The starting design is a 120-residue nanobody against a plastocyanin-like domain-containing protein from a Candidatus Rokubacteria bacterium. Every structure and every verdict on binding here comes from prediction, not measurement.

Target sequence: MRVLLFFLLLVPGLGGCGRGGEVARKEFQLTLRQGALPADQQVIRVHQGDEVILRWTTDEPRSIHLHGHDIEKQLTPGAAVAMWFVARATGRFPIMLHGQQEGDEPILGYLEVYPR

Starting design: QVQLQESGGGLVQPGGSLRLSCAASGSTVSFDAMGWYRQDPGKGRELVALILKDGSATYAGSVKGRFTISRDNAKNTVYLEMSSLKPEDTAVYYCNAILLTRNGLLDEFWGQGTQVTVSS

Modelled complex:
Amino acid sequence: MRVLLFFLLLVPGLGGCGRGGEVARKEFQLTLRQGALPADQQVIRVHQGDEVILRWTTDEPRSIHLHGHDIEKQLTPGAAVAMWFVARATGRFPIMLHGQQEGDEPILGYLEVYPR
Amino acid sequence: QVQLQESGGGLVQPGGSLRLSCAASGSTVSFDAMGWYRQDPGKGRELVALILKDGSATYAGSVKGRFTISRDNAKNTVYLEMSSLKPEDTAVYYCNAILLTRNGLLDEFWGQGTQVTVSS
């Protein structure tokens, strides 16, 4: 009896009615080398409503494009460049390297925005 | 030199209301976002509410329906109207502002914080 009441009293602090936790700021450091991201940086997972900051660095000048949010940035060696946005649309959005010639736009990774 | 100054914190009984204000000085430009974060002792800061330049707002689920964020462009000020306050709203509340510069740099500014205490 007392143990069950103790567990019920603990639930409101952590597991409330949330569907994907509280809306929060999510920050990611993304290191582009030779036109590629490390495997552990290739999928960025957030929930709808999150404030997202992607901080990019690069070893060579590059242009990148985040689909779904229409954000394009020029990356320059020696400076960190931020993409900042609120993740409103759910889905899987490719991050493209802007090709200079016939190479077009290889995919660097994905932003995955989960329902809350 | 951008400086953010919070005001309006204090002690209030459960169910009460407070209005926080944060005035920005030293800025000649509008911020891309302004917002409020709060922090319990020994924990990280958590997002409470964020308002974008276009006036759209985002709220933490725990405050949605009880808190309202707004901004006054003429005064370069952001507000947080807090109602139906609960003891778990007790925290230091920090004002935040974000400015994206031309070269894609993100400048972020923080106030010094204002204490909100909800207790009988």
């Amino acid at each position: 009896m007392r143990v069950l009441l103790f567990f019920l009293l603990l639930v409101p602090g952590l597991g409330g009615c949330g569907r994907g936790g509280e809306v929060a700021r999510k920050e990611f450091q993304l290191t582009l080398r030779q036109g590629a991201l490390p495997a552990d940086q290739q999928v960025i997972r957030v929930h709808q409503g999150d404030e997202v900051i992607l901080r990019w660095t690069t070893d060579e000048p590059r242009s990148i494009h985040l689909h779904g949010h229409d954000i394009e940035k020029q990356l320059t060696p020696g400076a960190a460049v931020a993409m900042w946005f609120v993740a409103r649309a759910t889905g899987r959005f490719p991050i493209m390297l802007h090709g200079q010639q016939e190479g077009d736009e290889p995919i660097l990774g994905y932003l995955e925005v989960y329902p809350r | 030199q951008v400086q953010l100054q919070e005001s309006g914190g204090g002690l209030v009984q459960p169910g009460g209301s407070l209005r926080l204000s944060c005035a920005a000085s030293g800025s000649t430009v509008s911020f891309d976002a302004m917002g409020w974060y709060r922090q319990d002792p020994g924990k990280g800061r958590e997002l409470v509410a964020l308002i974008l330049k276009d006036g759209s707002a985002t709220y933490a689920g725990s405050v949605k329906g009880r808190f309202t964020i707004s901004r006054d462009n003429a005064k370069n000020t952001v507000y947080l109207e807090m109602s139906s306050l609960k003891p778990e709203d007790t925290a230091v509340y920090y004002c935040n502002a974000i400015l994206l510069t031309r070269n894609g740099l993100l400048d972020e500014f923080w106030g010094q914080g204002t204490q909100v205490t909800v207790s009988s």

Numbering is sequential along each chain, without an antibody scheme. The nanobody lies across the target's strands, where binder Ala33 (CDR1), Leu52 (CDR2), and Ile98 and Leu106 (CDR3) gather around target Trp84. Framework Tyr37 hydrogen-bonds to target Arg25 and Glu51, and CDR3 Glu108 forms a salt bridge with that arginine. At the edge, framework Gly61 and Ser62 hydrogen-bond to target loop residue Glu22. Each candidate mutates the working design, the best nanobody so far, and is compared with it.

Gly104Ala+Leu105Tyr, in CDR3, is predicted to destabilize the complex severely. Gly104 shares a backbone hydrogen bond with target Ala82, while Leu105 only grazes target Ala80. The candidate has no reliable pose, so neither mutation can be singled out.

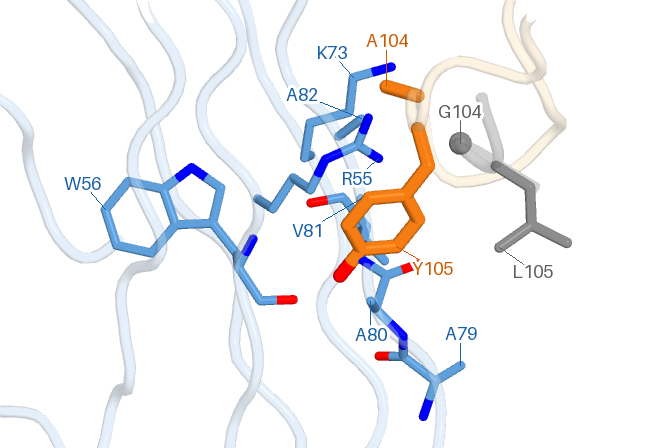
Gly104Ala+Leu105Tyr overlaid on the earlier pose near target Ala80 and Ala82, with old side chains gray, new ones orange and target residues blue. In every panel, a dashed line is a polar contact in that particular model; the description keeps to bonds found in a majority of the models.

Ile98Lys is predicted to be deleterious. Like isoleucine, the lysine packs against target Trp84, and it adds a salt bridge to target Glu51. However, it also approaches target Arg25, and binder Glu108 ends up near Glu51. These like-charge pairings probably outweigh the new bridge.

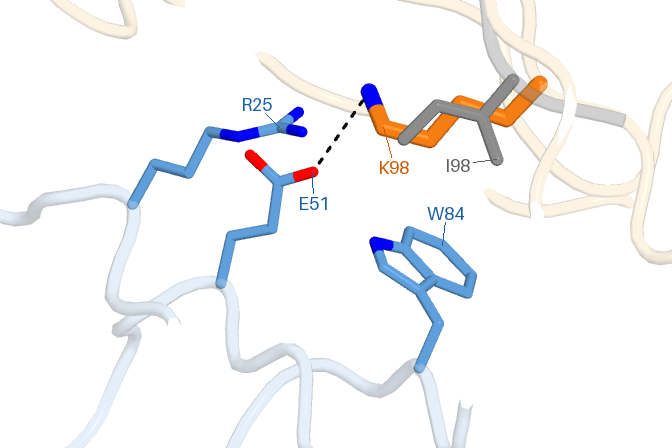
Ile98Lys with target Arg25, Glu51 and Trp84.

Leu50Tyr+Ser56Glu, in CDR2, ranks worse. The nanobody adopts a different pose, in which Tyr50 meets target Arg19 and His47 instead of resting on target Glu51. Ser56 hydrogen-bonds to target Arg88, but its replacement finds no lasting partner despite the complementary charge.

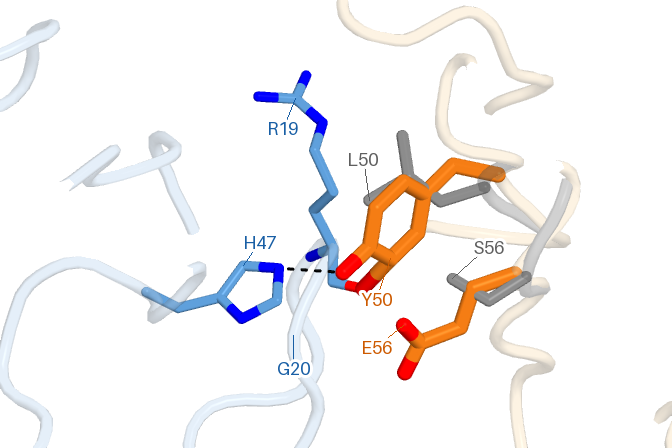
Leu50Tyr+Ser56Glu with target Arg19 and His47, the old binder overlaid on the new pose.

Ile98Lys+Asp107Ala is expected to reduce affinity. Lys98 again sits between the opposite charges of target Arg25 and Glu51, while binder position 107 makes no stable contact as either residue. The pose shifts, and binder Gly61 and Ser62 lose their backbone hydrogen bonds to target Glu22.

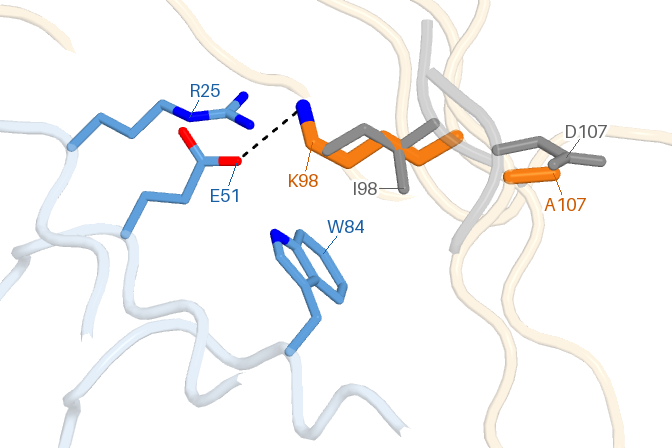
Ile98Lys+Asp107Ala with target Arg25, Glu51 and Trp84.

Met34Trp+Ile98Leu ranks far worse and yields no dependable pose. Met34, in CDR1, has no steady target contact, and this position usually faces the nanobody's core, where tryptophan may not fit. Leucine could also alter position 98's packing on target Trp84.

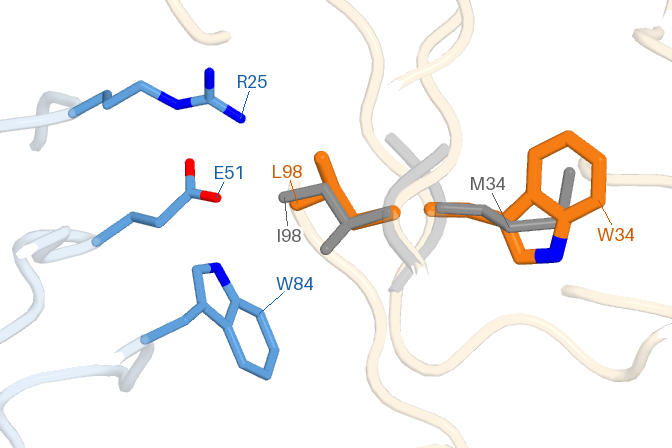
Met34Trp+Ile98Leu overlaid on the earlier pose near target Arg25, Glu51 and Trp84.

Leu50Asn+Ser56Arg is predicted to be strongly deleterious. It puts a polar amide where leucine packs on target Glu51, and a positive charge where serine bonds to target Arg88. Either could hurt, but the pose is too uncertain to tell.

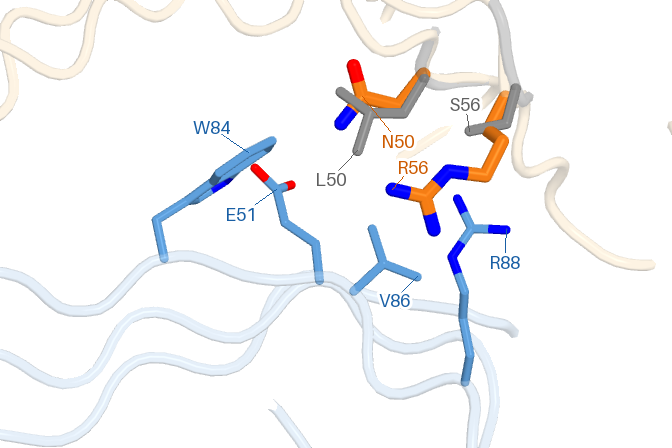
Leu50Asn+Ser56Arg overlaid on the earlier pose near target Glu51 and Arg88.

Asn96Trp is expected to reduce affinity sharply. Asn96, at the base of CDR3, only brushes target Arg25. No trustworthy pose emerges with tryptophan, whose large ring may crowd the polar contacts around that arginine.

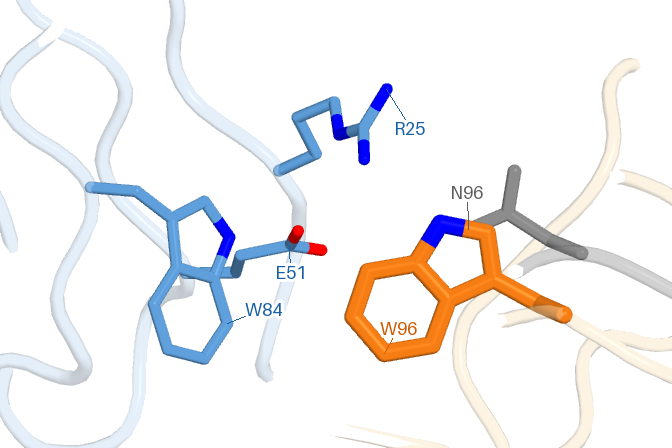
Asn96Trp with target Arg25, Glu51 and Trp84.

Asn96Ser+Leu106Ile ranks far worse, also without a credible pose. Leu106 packs on target Ile53, Ala82 and Trp84, and isoleucine, which branches nearer the backbone, may fit there poorly. Shortening Asn96 beside target Arg25 could equally be responsible.

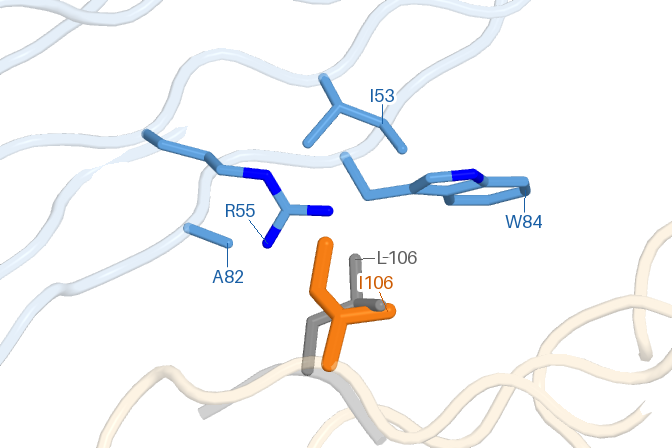
Leu106Ile with target Ile53, Ala82 and Trp84.

Leu50Trp+Ser56Trp is predicted to destabilize the complex. Trp50 reaches beyond target Glu51 to Trp84 and Val86, Trp56 lies on target Val86 and Arg88, and binder Asp54 gains a salt bridge to Arg88. Yet binder Tyr37 loses its hydrogen bond to target Arg25, and Ser62 releases target Glu22. The added bulk seems to cost contacts elsewhere.

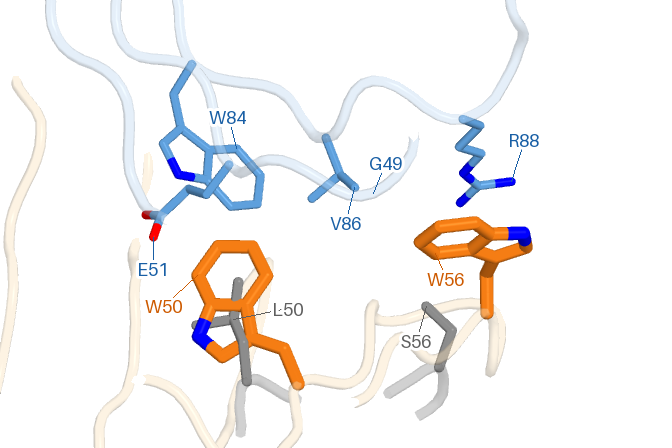
Leu50Trp+Ser56Trp with target Glu51, Trp84, Val86 and Arg88.

Leu50His+Glu108Asp is predicted to be highly deleterious, and its pose is unresolved. Histidine makes the contact with target Glu51 more polar, while aspartate may be too short for the salt bridge to target Arg25. Their effects cannot be separated.

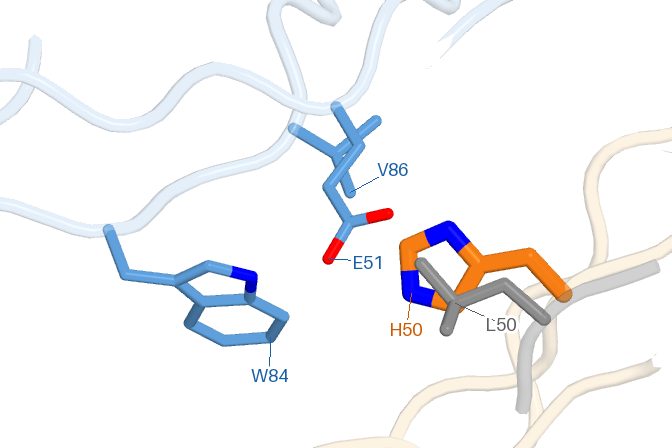
Leu50His with target Glu51, Trp84 and Val86.

Thr58Gly, in CDR2, is predicted to stabilize the complex. Threonine packs on target Val23, whereas glycine only skims Val23 and Gly21. The pose shifts: binder Gly61 and Ser62 release target Glu22, framework Tyr37 and Leu47 gain packing on target Arg25, and binder Asp54 pairs with target Arg88. Removing the side chain apparently lets the nanobody settle more favorably. This becomes the working design.

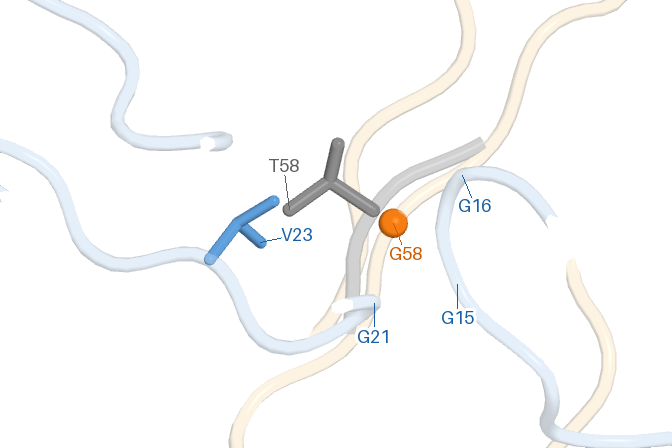
Thr58Gly with target Gly21 and Val23, the old binder overlaid on the new pose.

Gly104Glu is predicted to be neutral. In the shifted pose, Gly104 only lightly touches target Lys73 and Ala82. Glutamate gains a backbone hydrogen bond to Lys73, but binder Leu106 loses contact with target Ile53, perhaps an even trade. The working design is unchanged.

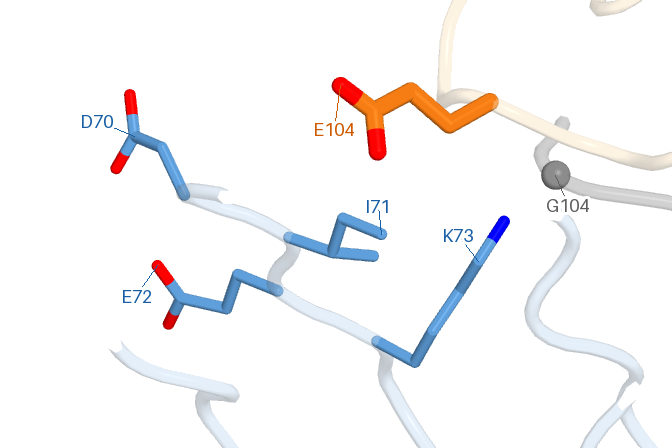
Gly104Glu with target Ile71, Glu72 and Lys73.

Ser56Trp+Gly104Glu is expected to enhance affinity. Ser56 by now hardly reaches target Arg88, whereas tryptophan spreads over target Val23, Gly49, Val86 and Arg88, a good match for a broad, flat ring. Glu104 repeats its bond to target Lys73. Since Gly104Glu alone is neutral, Trp56 probably supplies the gain, which also casts suspicion on Trp50 in the earlier double-tryptophan candidate. Both mutations are carried forward.

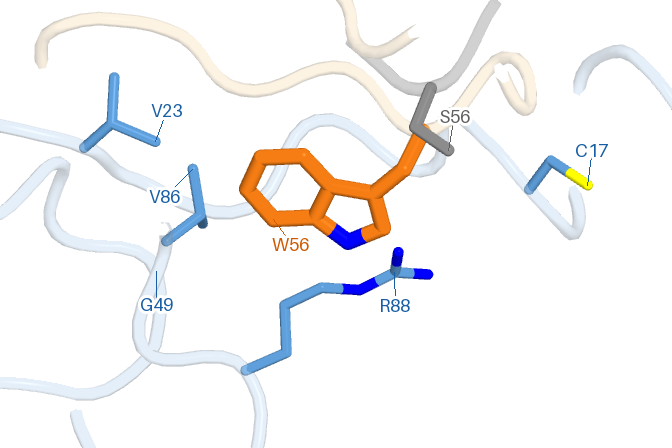
Ser56Trp with target Val23, Gly49, Val86 and Arg88.

Leu50Ala is predicted to destabilize the complex greatly. Alanine loses leucine's contact with target Glu51 and the pose shifts, separating binder Trp56 from target Val23 and binder Glu104 from target Lys73. This single mutation suggests that Leu50 helps seat the whole interface.

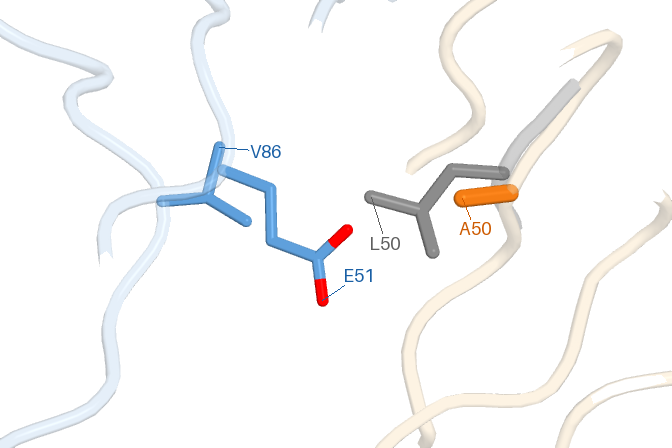
Leu50Ala with target Glu51 and Val86.

Leu50Glu+Ala57Phe ranks much worse, with no reliable pose. Glu50 would bring a like charge to target Glu51. Phe57 would add a ring where alanine just touches target loop residues Gly18, Gly20 and Gly21. Repulsion and crowding are both plausible.

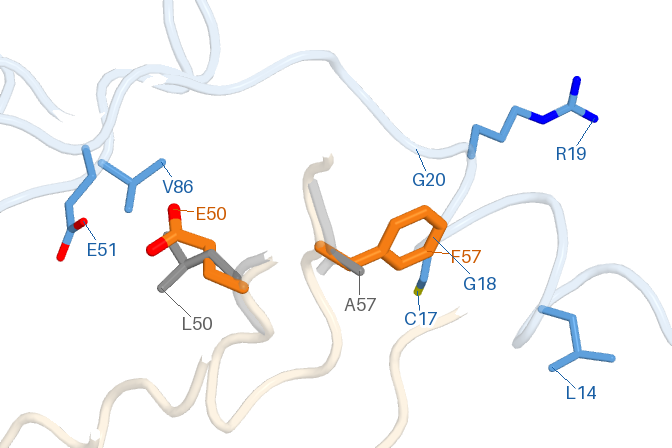
Leu50Glu+Ala57Phe overlaid on the earlier pose near target Gly18, Gly20 and Glu51.

Leu52Asp+Trp56Tyr is expected to reduce affinity substantially. Asp52 forms a salt bridge with target Arg88 but gives up leucine's packing on Val86 and Arg88. Tyr56 still covers those two but misses target Val23 and Gly49, and binder Asp32 leaves target Trp84. An extra charge pair seems a poor exchange for this packing.

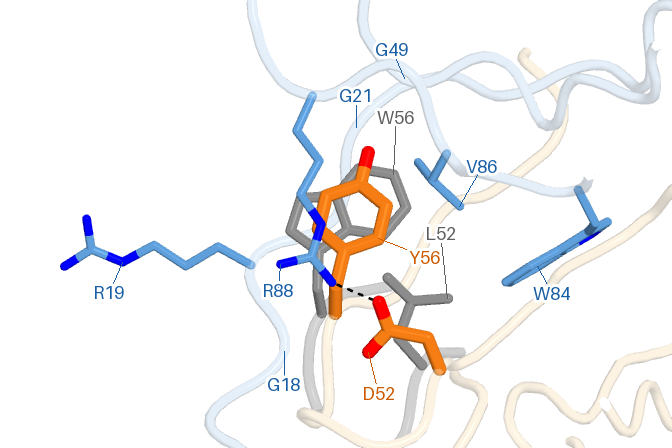
Leu52Asp+Trp56Tyr with target Gly49, Trp84, Val86 and Arg88.

Leu106Ala+Glu108Gln ranks worse. Ala106 loses the packing on target Ala82 and Trp84, and Gln108 reduces the salt bridge with target Arg25 to a hydrogen bond. Binder Arg102 picks up target Lys73, and Asn103 picks up Ile71 and Trp84, while binder Asp32 and Glu104 lose contacts. The new CDR3 contacts apparently fail to compensate.

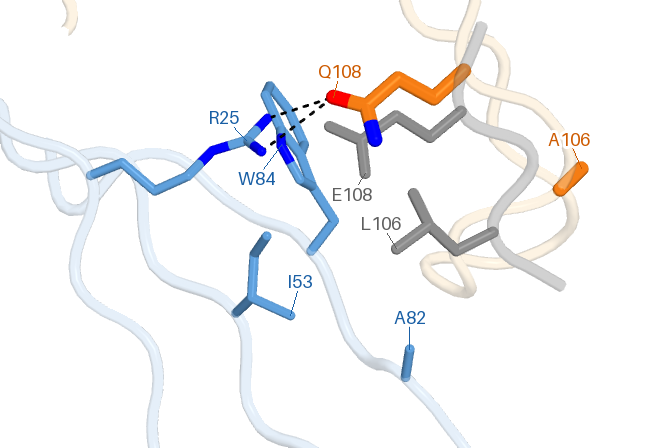
Leu106Ala+Glu108Gln with target Arg25, Ala82 and Trp84.

Tyr59Leu+Arg102Asn is predicted to be beneficial. CDR2 position 59 makes the same backbone hydrogen bonds to target Gly21 and Val23 with either side chain. CDR3 position 102 has no lasting contact before or after, and binder Asp32 loses its packing on target Trp84. These contacts do not explain the gain, and neither mutation is tested alone. Both enter the working design.

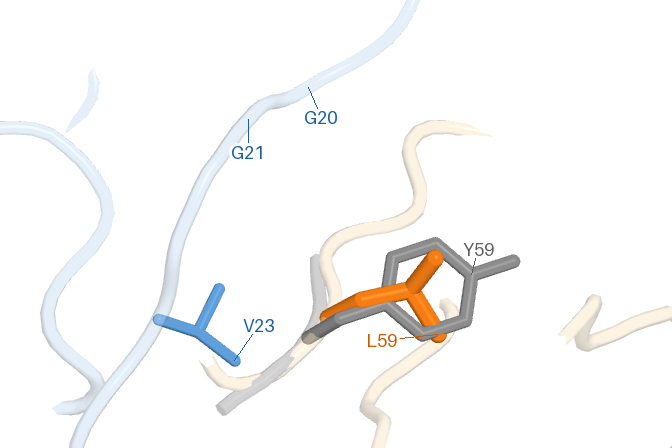
Tyr59Leu with target Gly20, Gly21 and Val23.

Asp54Gly+Ile98Lys is predicted to be strongly deleterious. Gly54 removes the salt bridge to target Arg88, and Lys98 again pairs with target Glu51 while approaching Arg25. Binder Ala57 also loses its backbone hydrogen bond to target Gly20. Ile98Lys is unfavorable alone in the starting design, so Asp54's share is uncertain.

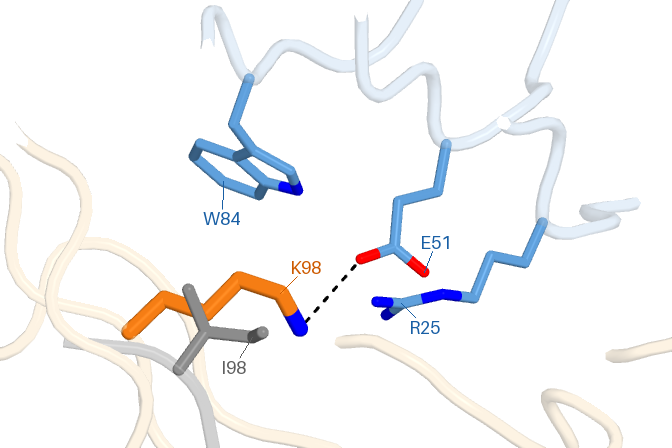
Ile98Lys with target Arg25, Glu51 and Trp84.

The best design overall carries Ser56Trp+Thr58Gly+Tyr59Leu+Arg102Asn+Gly104Glu. It ranks far better than the start, and its interface is predicted with confidence.

Final design: QVQLQESGGGLVQPGGSLRLSCAASGSTVSFDAMGWYRQDPGKGRELVALILKDGWAGLAGSVKGRFTISRDNAKNTVYLEMSSLKPEDTAVYYCNAILLTNNELLDEFWGQGTQVTVSS

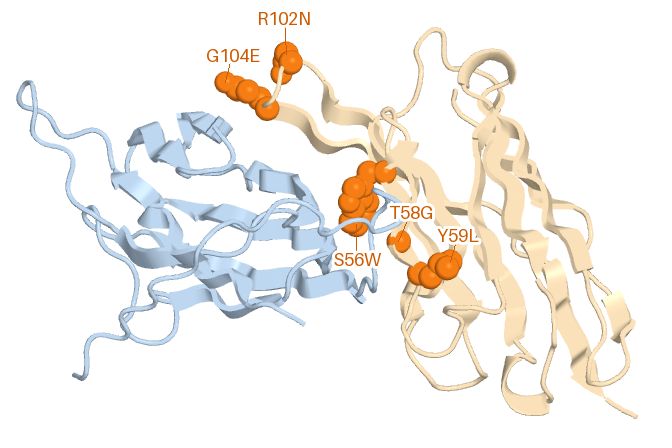
The whole final complex, with the target pale blue, the binder pale orange and side chains that differ from the start as orange spheres.

Against this target, the predictions favor nonpolar cover for target Trp84 and Val86, supplied by binder Ala33, Leu52, Ile98, Leu100 and Leu106. They favor leucine at binder position 50, against target Glu51: alanine alone ranks far worse, and every other replacement, each tested with a second mutation, also ranks worse. CDR2 does best with a broad aromatic at 56, tryptophan spanning target Val23, Gly49, Val86 and Arg88, and with glycine at 58. Alongside them, the backbone of binder residues 57 and 59 hydrogen-bonds to the target loop at Gly20, Gly21 and Val23.

The preferred polar arrangement gives each of two target arginines an acidic partner, binder Glu108 for Arg25 and Asp54 for Arg88, though neither is tested in isolation. Binder Tyr37 links target Arg25 and Glu51, while the hydrogen bonds to target Glu22 appear dispensable. The predictions disfavor lysine at binder position 98, tryptophan at 96, and candidates that give up snug packing, even when a new salt bridge appears.